The target was autophagy-related protein 8 from Dictyostelium discoideum.

Target sequence: MVHVSSFKNDHPLDKRREVAERIRSKYLDRIPVIVEKAPRSDAPDIDKKKYLVPADITVGKFVYEIRKHMTKVSAEKAIYLFVNNTIPPTAALISQIYERYKDEDGFLYITYSGENTFG

Starting nanobody, numbered sequentially like the target: EVQLVESGGGLVQPGGSLRLSCAASGRSISIYILAWYRQAPGKGRELVAGIIRSGSTRYADSVKGRFTISRDNAKNTLYLQMNSLRPEDTAVYYCAAQPSVGKIIAEWEVPINIYWGQGTLVTVSS

Modelled complex:
């Protein structure tokens, strides 16, 4: 069975697109991001999957924020973010990632894992 | 708390031009994300153009190539140059200032204070 994003499973494209457009229109310097755990990853679950990320925040800063929403993660546990099955550079801005990898619905989908390989 | 006052609205013929101004007081506009929104009768308020602190701009598809947002930090004023006006541009235009908060928010519907002007009416009609 292919595990598709739970947000995409719960909401049809037209509704996702409408929500993303509303967010982008209201919060001009922010990127709407959905964060989900990679299939079969042993990384901890996160308690929040939906984020408004300032355009000038780096991937590295975003990893730090995501870690704060994890239960029982040790400081030594590495957490990797994937966009389109690729680990983006930690110094890249989320806005740059958004422009390159945003979904057709207008959201940026990010997967996290405890391992630096996707799959 | 910033106060915003729009001016420059009026009646203009299709194909004409108009320049809106938004004079700010109380705080420098340099610390805000600035935007113009408009609301046509019976419709919701929609983004027209925005300019963030870095100077990067964004436009609604319906106005790209015709409208230009700009700001003058020294005069504490936001502008909207509207060219090639069409009847569908008829609306009340609102200036908005939104604080640039550097925090990541783990929700999509968290209130961010947006300061609004009272609006200026633009009518595009023969």
């Amino acid at each position: 069975m292919v595990h598709v994003s739970s947000f995409k499973n719960d909401h049809p494209l037209d509704k996702r697109r409408e929500v993303a457009e509303r967010i982008r229109s209201k919060y001009l310097d922010r990127i709407p991001v959905i964060v989900e755990k990679a299939p079969r990853s042993d990384a901890p679950d996160i308690d929040k999957k939906k984020y408004l990320v300032p355009a000038d925040i780096t991937v590295g800063k975003f990893v730090y924020e995501i870690r704060k929403h994890m239960t029982k993660v040790s400081a030594e546990k590495a957490i990797y973010l994937f966009v389109n099955n690729t680990i983006p550079p930690t110094a890249a801005l989320i806005s740059q990632i958004y422009e390159r990898y945003k979904d057709e619905d207008g959201f940026l989908y990010i997967t996290y894992s405890g391992e630096n390989t996707f799959g | 708390e910033v106060q915003l006052v729009e001016s420059g609205g009026g009646l203009v013929q299709p194909g004409g031009s108009l320049r809106l101004s938004c004079a700010a007081s109380g705080r420098s506009i340099s610390i805000y994300i600035l935007a113009w929104y408009r609301q046509a009768p019976g419709k919701g308020r929609e983004l027209v153009a925005g300019i963030i602190r870095s100077g990067s701009t964004r436009y609604a598809d319906s106005v790209k190539g015709r409208f230009t947002i700009s700001r003058d930090n020294a005069k504490n004023t936001l502008y909207l140059q509207m060219n090639s006006l069409r009847p569908e541009d008829t609306a009340v235009y609102y200036c908005a200032a939104q604080p640039s908060v550097g925090k990541i928010i783990a929700e999509w519907e968290v209130p961010i204070n947006i300061y609004w002007g009272q609006g200026t009416l633009v009518t595009v009609s023969s």

All structures here were computed, so every effect on binding is a prediction rather than a measurement.

## Candidate 1: V101→L

V101, in the binder's CDR3, made a backbone hydrogen bond to target R30. With V101→L, predicted binding stayed about level with the starting design, which remained the baseline.

The leucine rested against target Y27 and R30, but the hydrogen bond disappeared, along with some packing elsewhere. The gains and losses may have cancelled out.

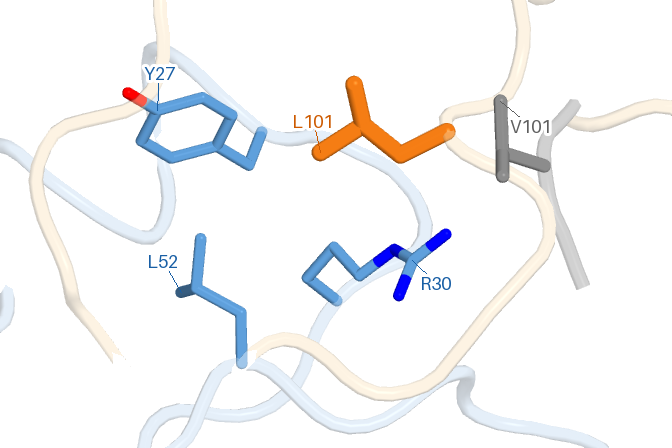
V101→L, with the old side chain in gray, the new one in orange and target Y27, R30 and L52 in blue. Dashes in these pictures mark polar contacts in a single prediction; the discussion ignores those that don't recur across predictions.

## Candidate 2: I112→L

Binder I112, further along CDR3, only grazed target R30. Swapping it for leucine left modelled binding essentially as it was.

L112 settled against target K26 and Y27, while binder A106 lost touch with target H69. Reshaping this hydrophobic side chain apparently offered no net benefit, and isoleucine stayed.

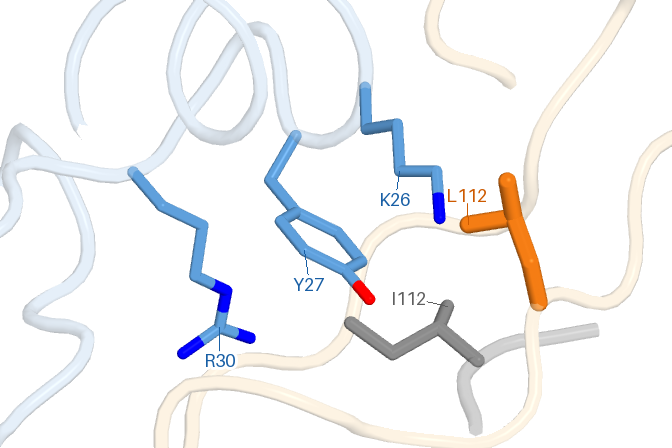
I112→L beside target K26, Y27 and R30.

## Candidate 3: L34→I/G102→L

In the binder, L34 of CDR1 brushed target L28, and G102 of CDR3 brushed target P54 and I57. When both were swapped, predicted binding suffered.

I34 had no stable contact, and L102 only skimmed target R30, P54 and D56. Binder R53 gained salt bridges to target D29 and D56, but packing against target R24, S25 and H69 was lost. The contacts did not show which swap was responsible, and neither was kept.

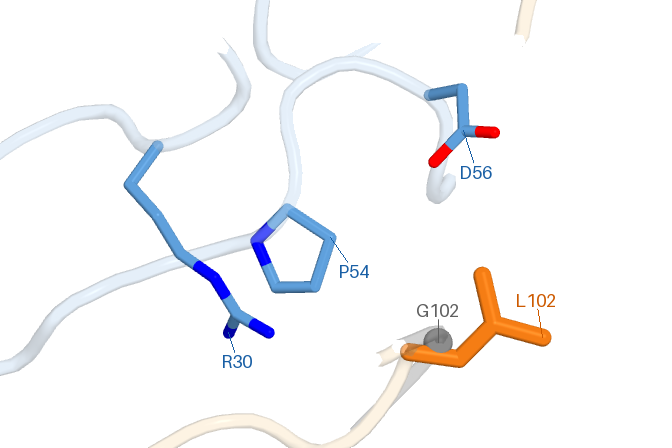
G102→L with target R30, P54 and D56.

## Candidate 4: I33→H

I33 in CDR1 lay against target L28 and D29. The binder bearing I33→H was predicted to engage the target more tightly than the baseline did, and it became the new baseline.

Histidine preserved both contacts and added a hydrogen bond to D29. Target L28 also gained packing from binder A35 and hydrogen bonds to its backbone from binder R58 and Q98. A ring that can both pack and donate a hydrogen bond probably suited this pairing of leucine and aspartate.

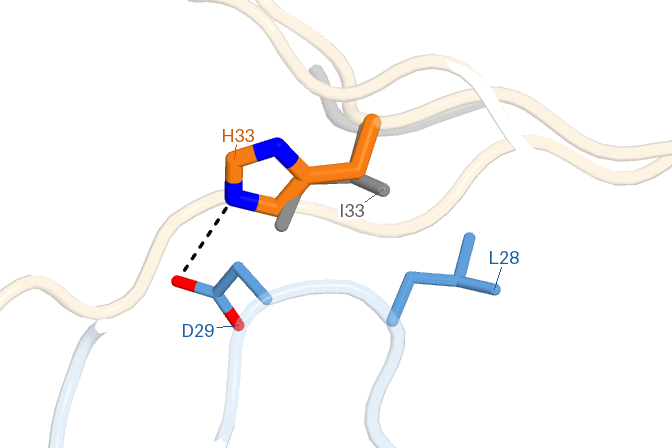
I33→H next to target L28 and D29.

## Candidate 5: H33→V/K103→G

Binder H33 touched target L28 and hydrogen-bonded to D29, while K103 in CDR3 bonded to target R30 through its backbone. H33→V/K103→G made computed binding weaker, so the baseline stood.

Valine still touched L28 and D29 but could not supply the hydrogen bond, whereas glycine retained the bond to R30. Losing the polar contact to D29 was a plausible cause, although this pair could not separate the two swaps.

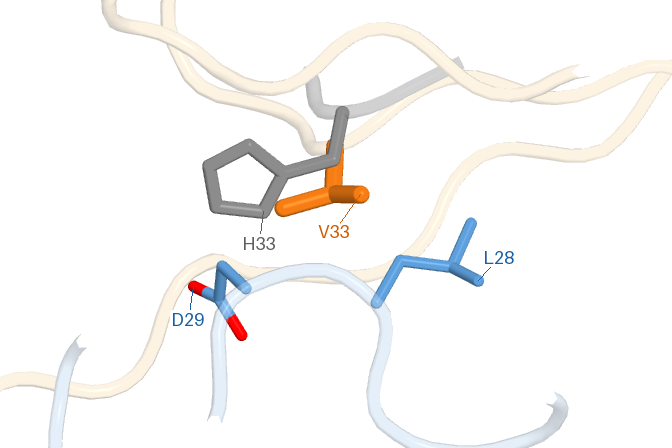
H33→V with target L28 and D29.

## Candidate 6: R58→M

R58 in the binder's CDR2 hydrogen-bonded to the backbones of target R24 and L28, and lay against R24 despite their shared positive charge. Under R58→M, predicted affinity went down sharply, and the swap was dropped.

Methionine merely packed against target L28, and the backbone bond between binder E107 and target K50 also vanished. Arginine's hydrogen bonds seemed to be worth much more than relief from charge repulsion, even with a new salt bridge from binder E109 to target K26.

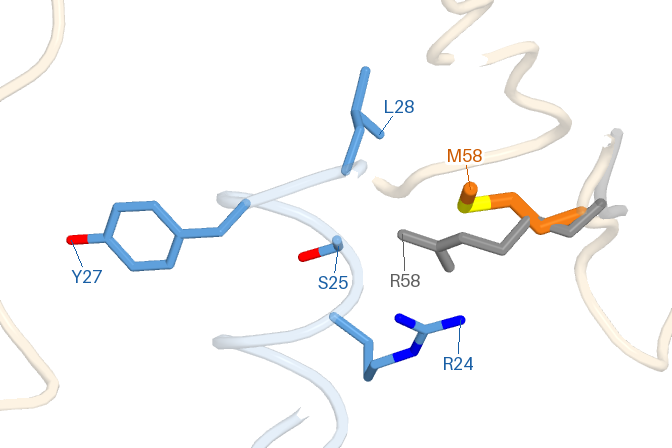
R58→M among target R24, S25, Y27 and L28.

## Candidate 7: L34→W/I112→V

Binder L34 had only a glancing contact with target L28, and in this baseline binder I112 leaned on target Y27. With L34→W/I112→V, modelled binding deteriorated, and neither swap was carried forward.

Tryptophan hardly reached L28 for all its bulk, while valine touched target K26 and Y27. Binder R58 and E107 lost their bonds to the backbones of target L28 and K50, respectively. That suggested a disturbed fit, which either swap could have caused.

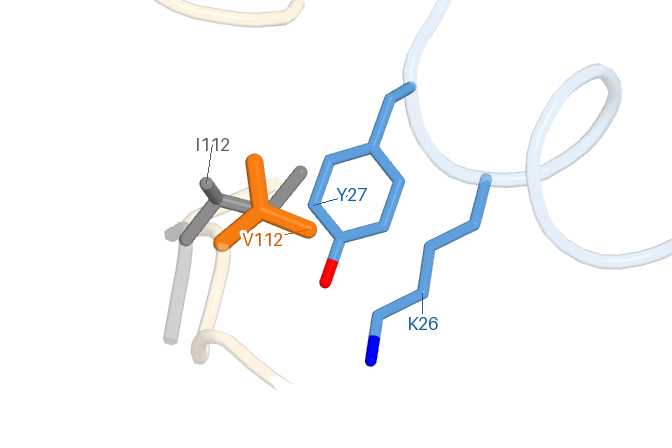
I112→V alongside target K26 and Y27.

## Candidate 8: K103→G/I112→L

Binder K103 held target R30 through a backbone hydrogen bond, and binder I112 contacted target Y27. Putting K103→G/I112→L into the binder probably weakened predicted binding, so the baseline was retained.

Glycine kept the bond, and leucine reached target K26 as well as Y27. Elsewhere, binder I104 gained contact with target Y51, but binder L47, I52 and R58 lost contacts at target S25 and L28. A looser hold on that stretch might account for the result.

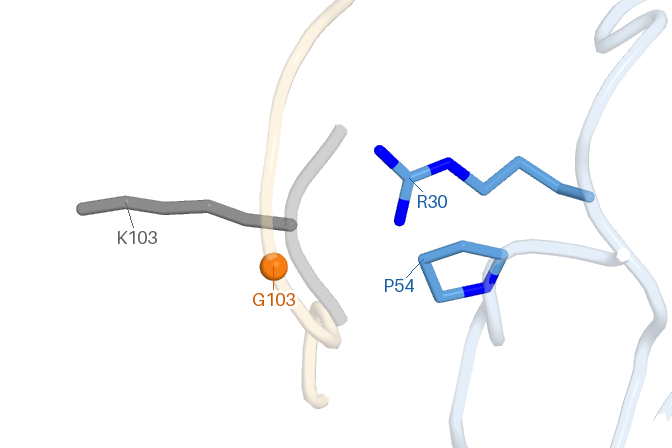
K103→G near target R30 and P54.

## Candidate 9: S100→P/V101→L

In CDR3, S100 had no lasting contact with the target, and V101 now only grazed target R30. With S100→P/V101→L, predicted binding improved slightly, and both swaps entered the baseline.

Leucine packed against target Y27 and R30, while proline found no steady partner. Proline may have stiffened the loop in a useful shape. V101→L alone had been neutral, but on an earlier baseline, so the credit could not be assigned.

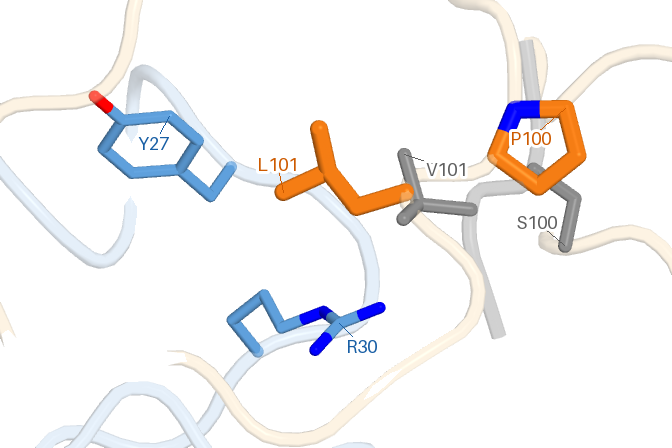
S100→P/V101→L with target Y27 and R30.

## Candidate 10: V110→I

V110 in CDR3 sat against target Y27 and hydrogen-bonded to it through its own backbone. The binder carrying V110→I was expected to hold the target about as tightly as the baseline did, and valine stayed.

Isoleucine reproduced both interactions, so its extra carbon apparently added little. Other changes were mixed: binder K103, for example, formed a salt bridge with target E65 but also approached the positively charged target K61.

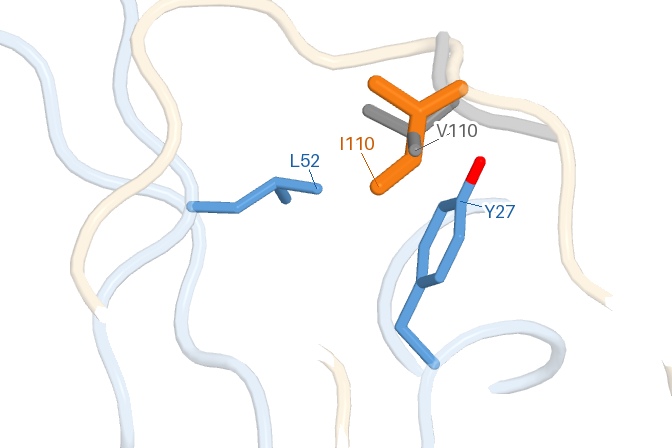
V110→I beside target Y27 and L52.

## Candidate 11: K103→G

Binder K103 still contacted target R30 through its backbone alone. K103→G made computed binding stronger and joined the baseline.

Glycine preserved that bond, and neighboring binder I104 traded contact with target P54 for Y51. The Y51 contact had also appeared in candidates 5 and 8, so it could not explain the gain by itself. Those candidates carried second swaps, lacked P100 and L101, and lost contacts at target S25 and L28 that survived here. Glycine's flexibility may therefore have helped only in suitable surroundings.

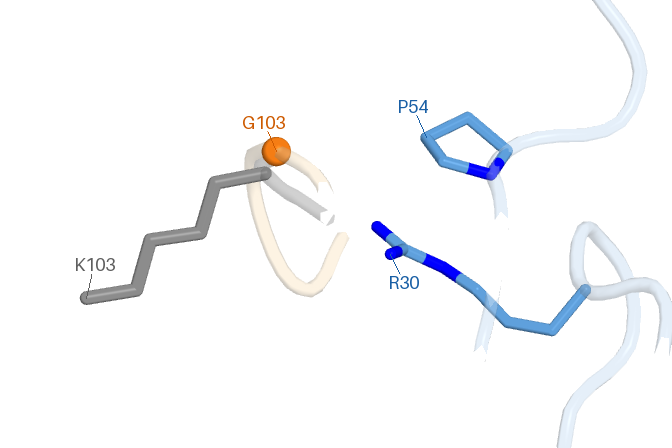
K103→G with target R30 and P54.

## Candidate 12: I112→E

By now, binder I112 lay across both target K26 and Y27. Under I112→E, predicted affinity fell steeply, and isoleucine was kept.

Glutamate touched K26 without forming a salt bridge and lost Y27. Binder R58, Q98 and L101 also gave up contacts at target L28 and R30. The site probably preferred a nonpolar group against the tyrosine ring and the lysine's hydrocarbon stem, where a carboxylate would pay for shedding water.

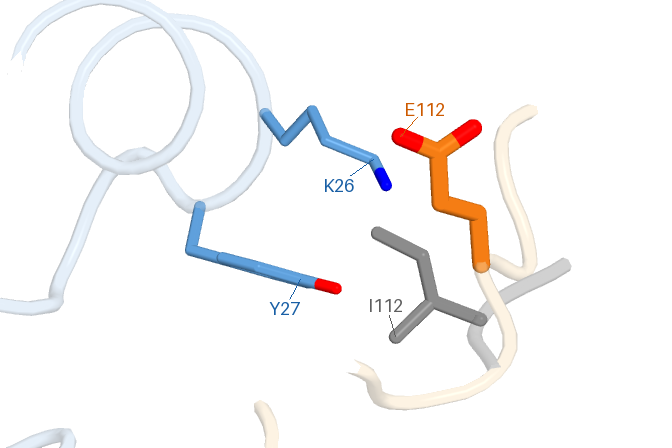
I112→E next to target K26 and Y27.

## Candidate 13: Q98→L

Q98, near the start of CDR3, hydrogen-bonded to the backbones of target K26 and L28 and also packed against L28. Relative to the baseline, modelled binding deteriorated with Q98→L, which was discarded.

Leucine retained the packing but could form neither bond, and binder H33 and A35 lost contact with target L28. The glutamine amide likely helped to seat this target loop against the binder.

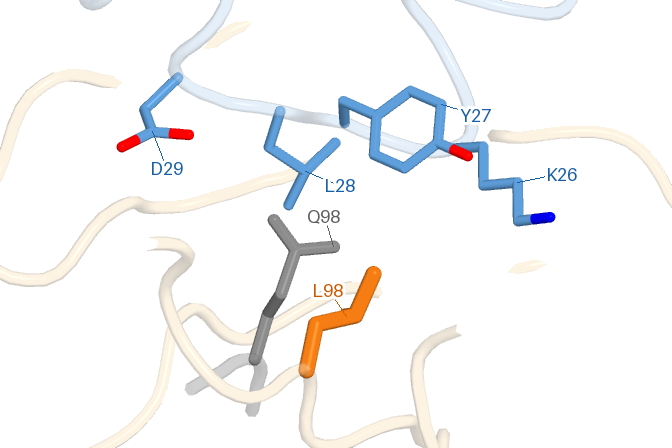
Q98→L among target K26, Y27, L28 and D29.

## Candidate 14: R58→F

Binder R58 still rested on target R24 and bonded to the target backbone at R24 and L28. Placing phenylalanine there weakened predicted binding, so arginine stayed.

The ring lay against target L28 without either hydrogen bond, and binder L47 lost target S25. As with methionine, hydrophobic contact appeared unable to replace arginine's hydrogen-bond donors.

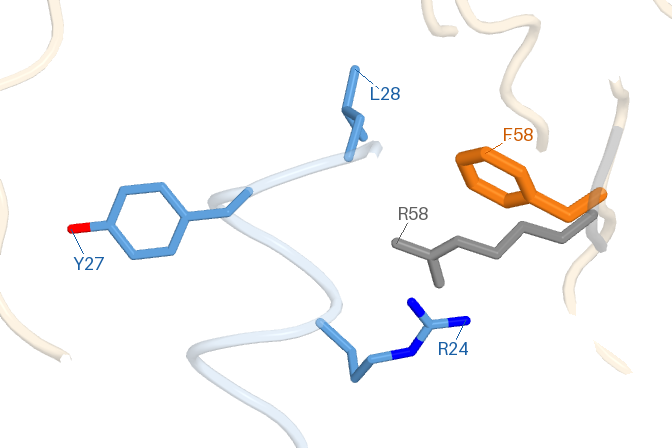
R58→F with target R24, Y27 and L28.

## Candidate 15: G103→W/A106→H

In CDR3, G103 made its backbone bond to target R30, and A106 nestled against target K48 and Y51. With G103→W/A106→H, computed binding suffered, and neither swap was adopted.

Tryptophan kept the R30 bond, touched target I57 and E65, and hydrogen-bonded to E65. Histidine added packing and a hydrogen bond to target H69. However, binder I104 shifted from target I57 and F62 toward V53 and P54, and binder R58 lost its bond to target L28. The added bulk may have displaced contacts more valuable than those it created.

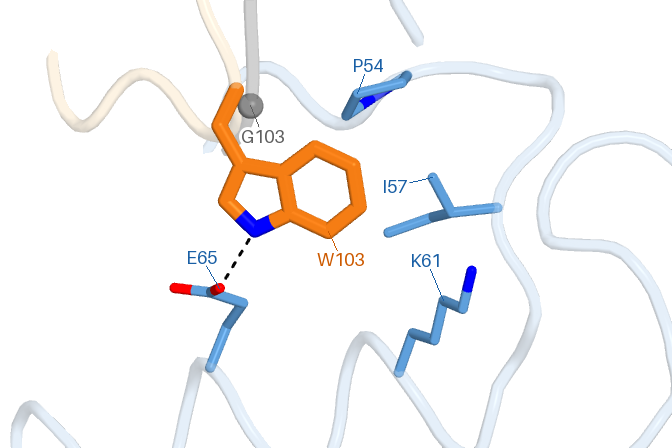
G103→W beside target P54, I57, K61 and E65.

## What the predictions favored

The best design was candidate 11, carrying I33→H/S100→P/V101→L/K103→G. Its predicted binding was far better than that of the starting nanobody, with moderate confidence in the modelled interface.

Final sequence: EVQLVESGGGLVQPGGSLRLSCAASGRSISIYHLAWYRQAPGKGRELVAGIIRSGSTRYADSVKGRFTISRDNAKNTLYLQMNSLRPEDTAVYYCAAQPPLGGIIAEWEVPINIYWGQGTLVTVSS

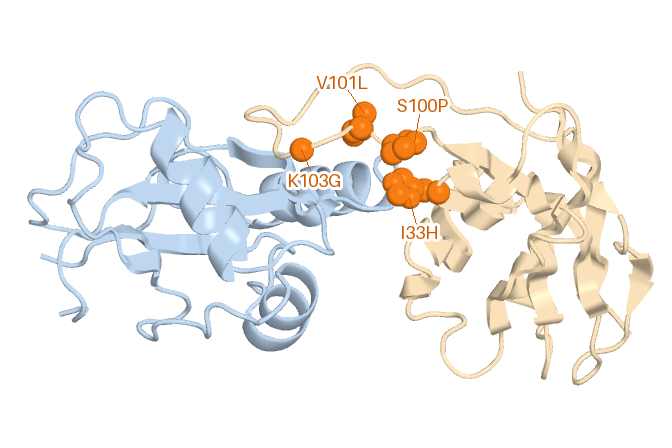
The final complex, with the target in pale blue, the binder in pale orange and side chains that differ from the start as orange spheres.

In the models, CDR3 carried much of the interface. Binder I105 and E107 paired backbone to backbone with target strand residues L52 and K50. Binder W108 sat among target F7, V19, I23, I34, L52 and F107, while binder I104 covered target Y51, I57 and F62. Binder E109 formed a salt bridge with target R22. None of these binder positions was swapped, so the case for a large aromatic at 108 and an aliphatic residue at 104 rested on contacts alone.

Against target R24 through R30, the predictions favored hydrogen-bond donors: histidine at binder position 33 for target D29, and arginine at 58 and glutamine at 98 for the target backbone. Aliphatic side chains at binder positions 101, 110 and 112 suited target Y27, and glycine at 103 was favored in the loop containing P100 and L101.

The predictions argued against replacing those donors with hydrophobic residues, or placing glutamate at 112 just because a target lysine lay nearby. More tentatively, since the swaps came in pairs, they also discouraged changing binder L34 or adding bulk at 102, 103 and 106.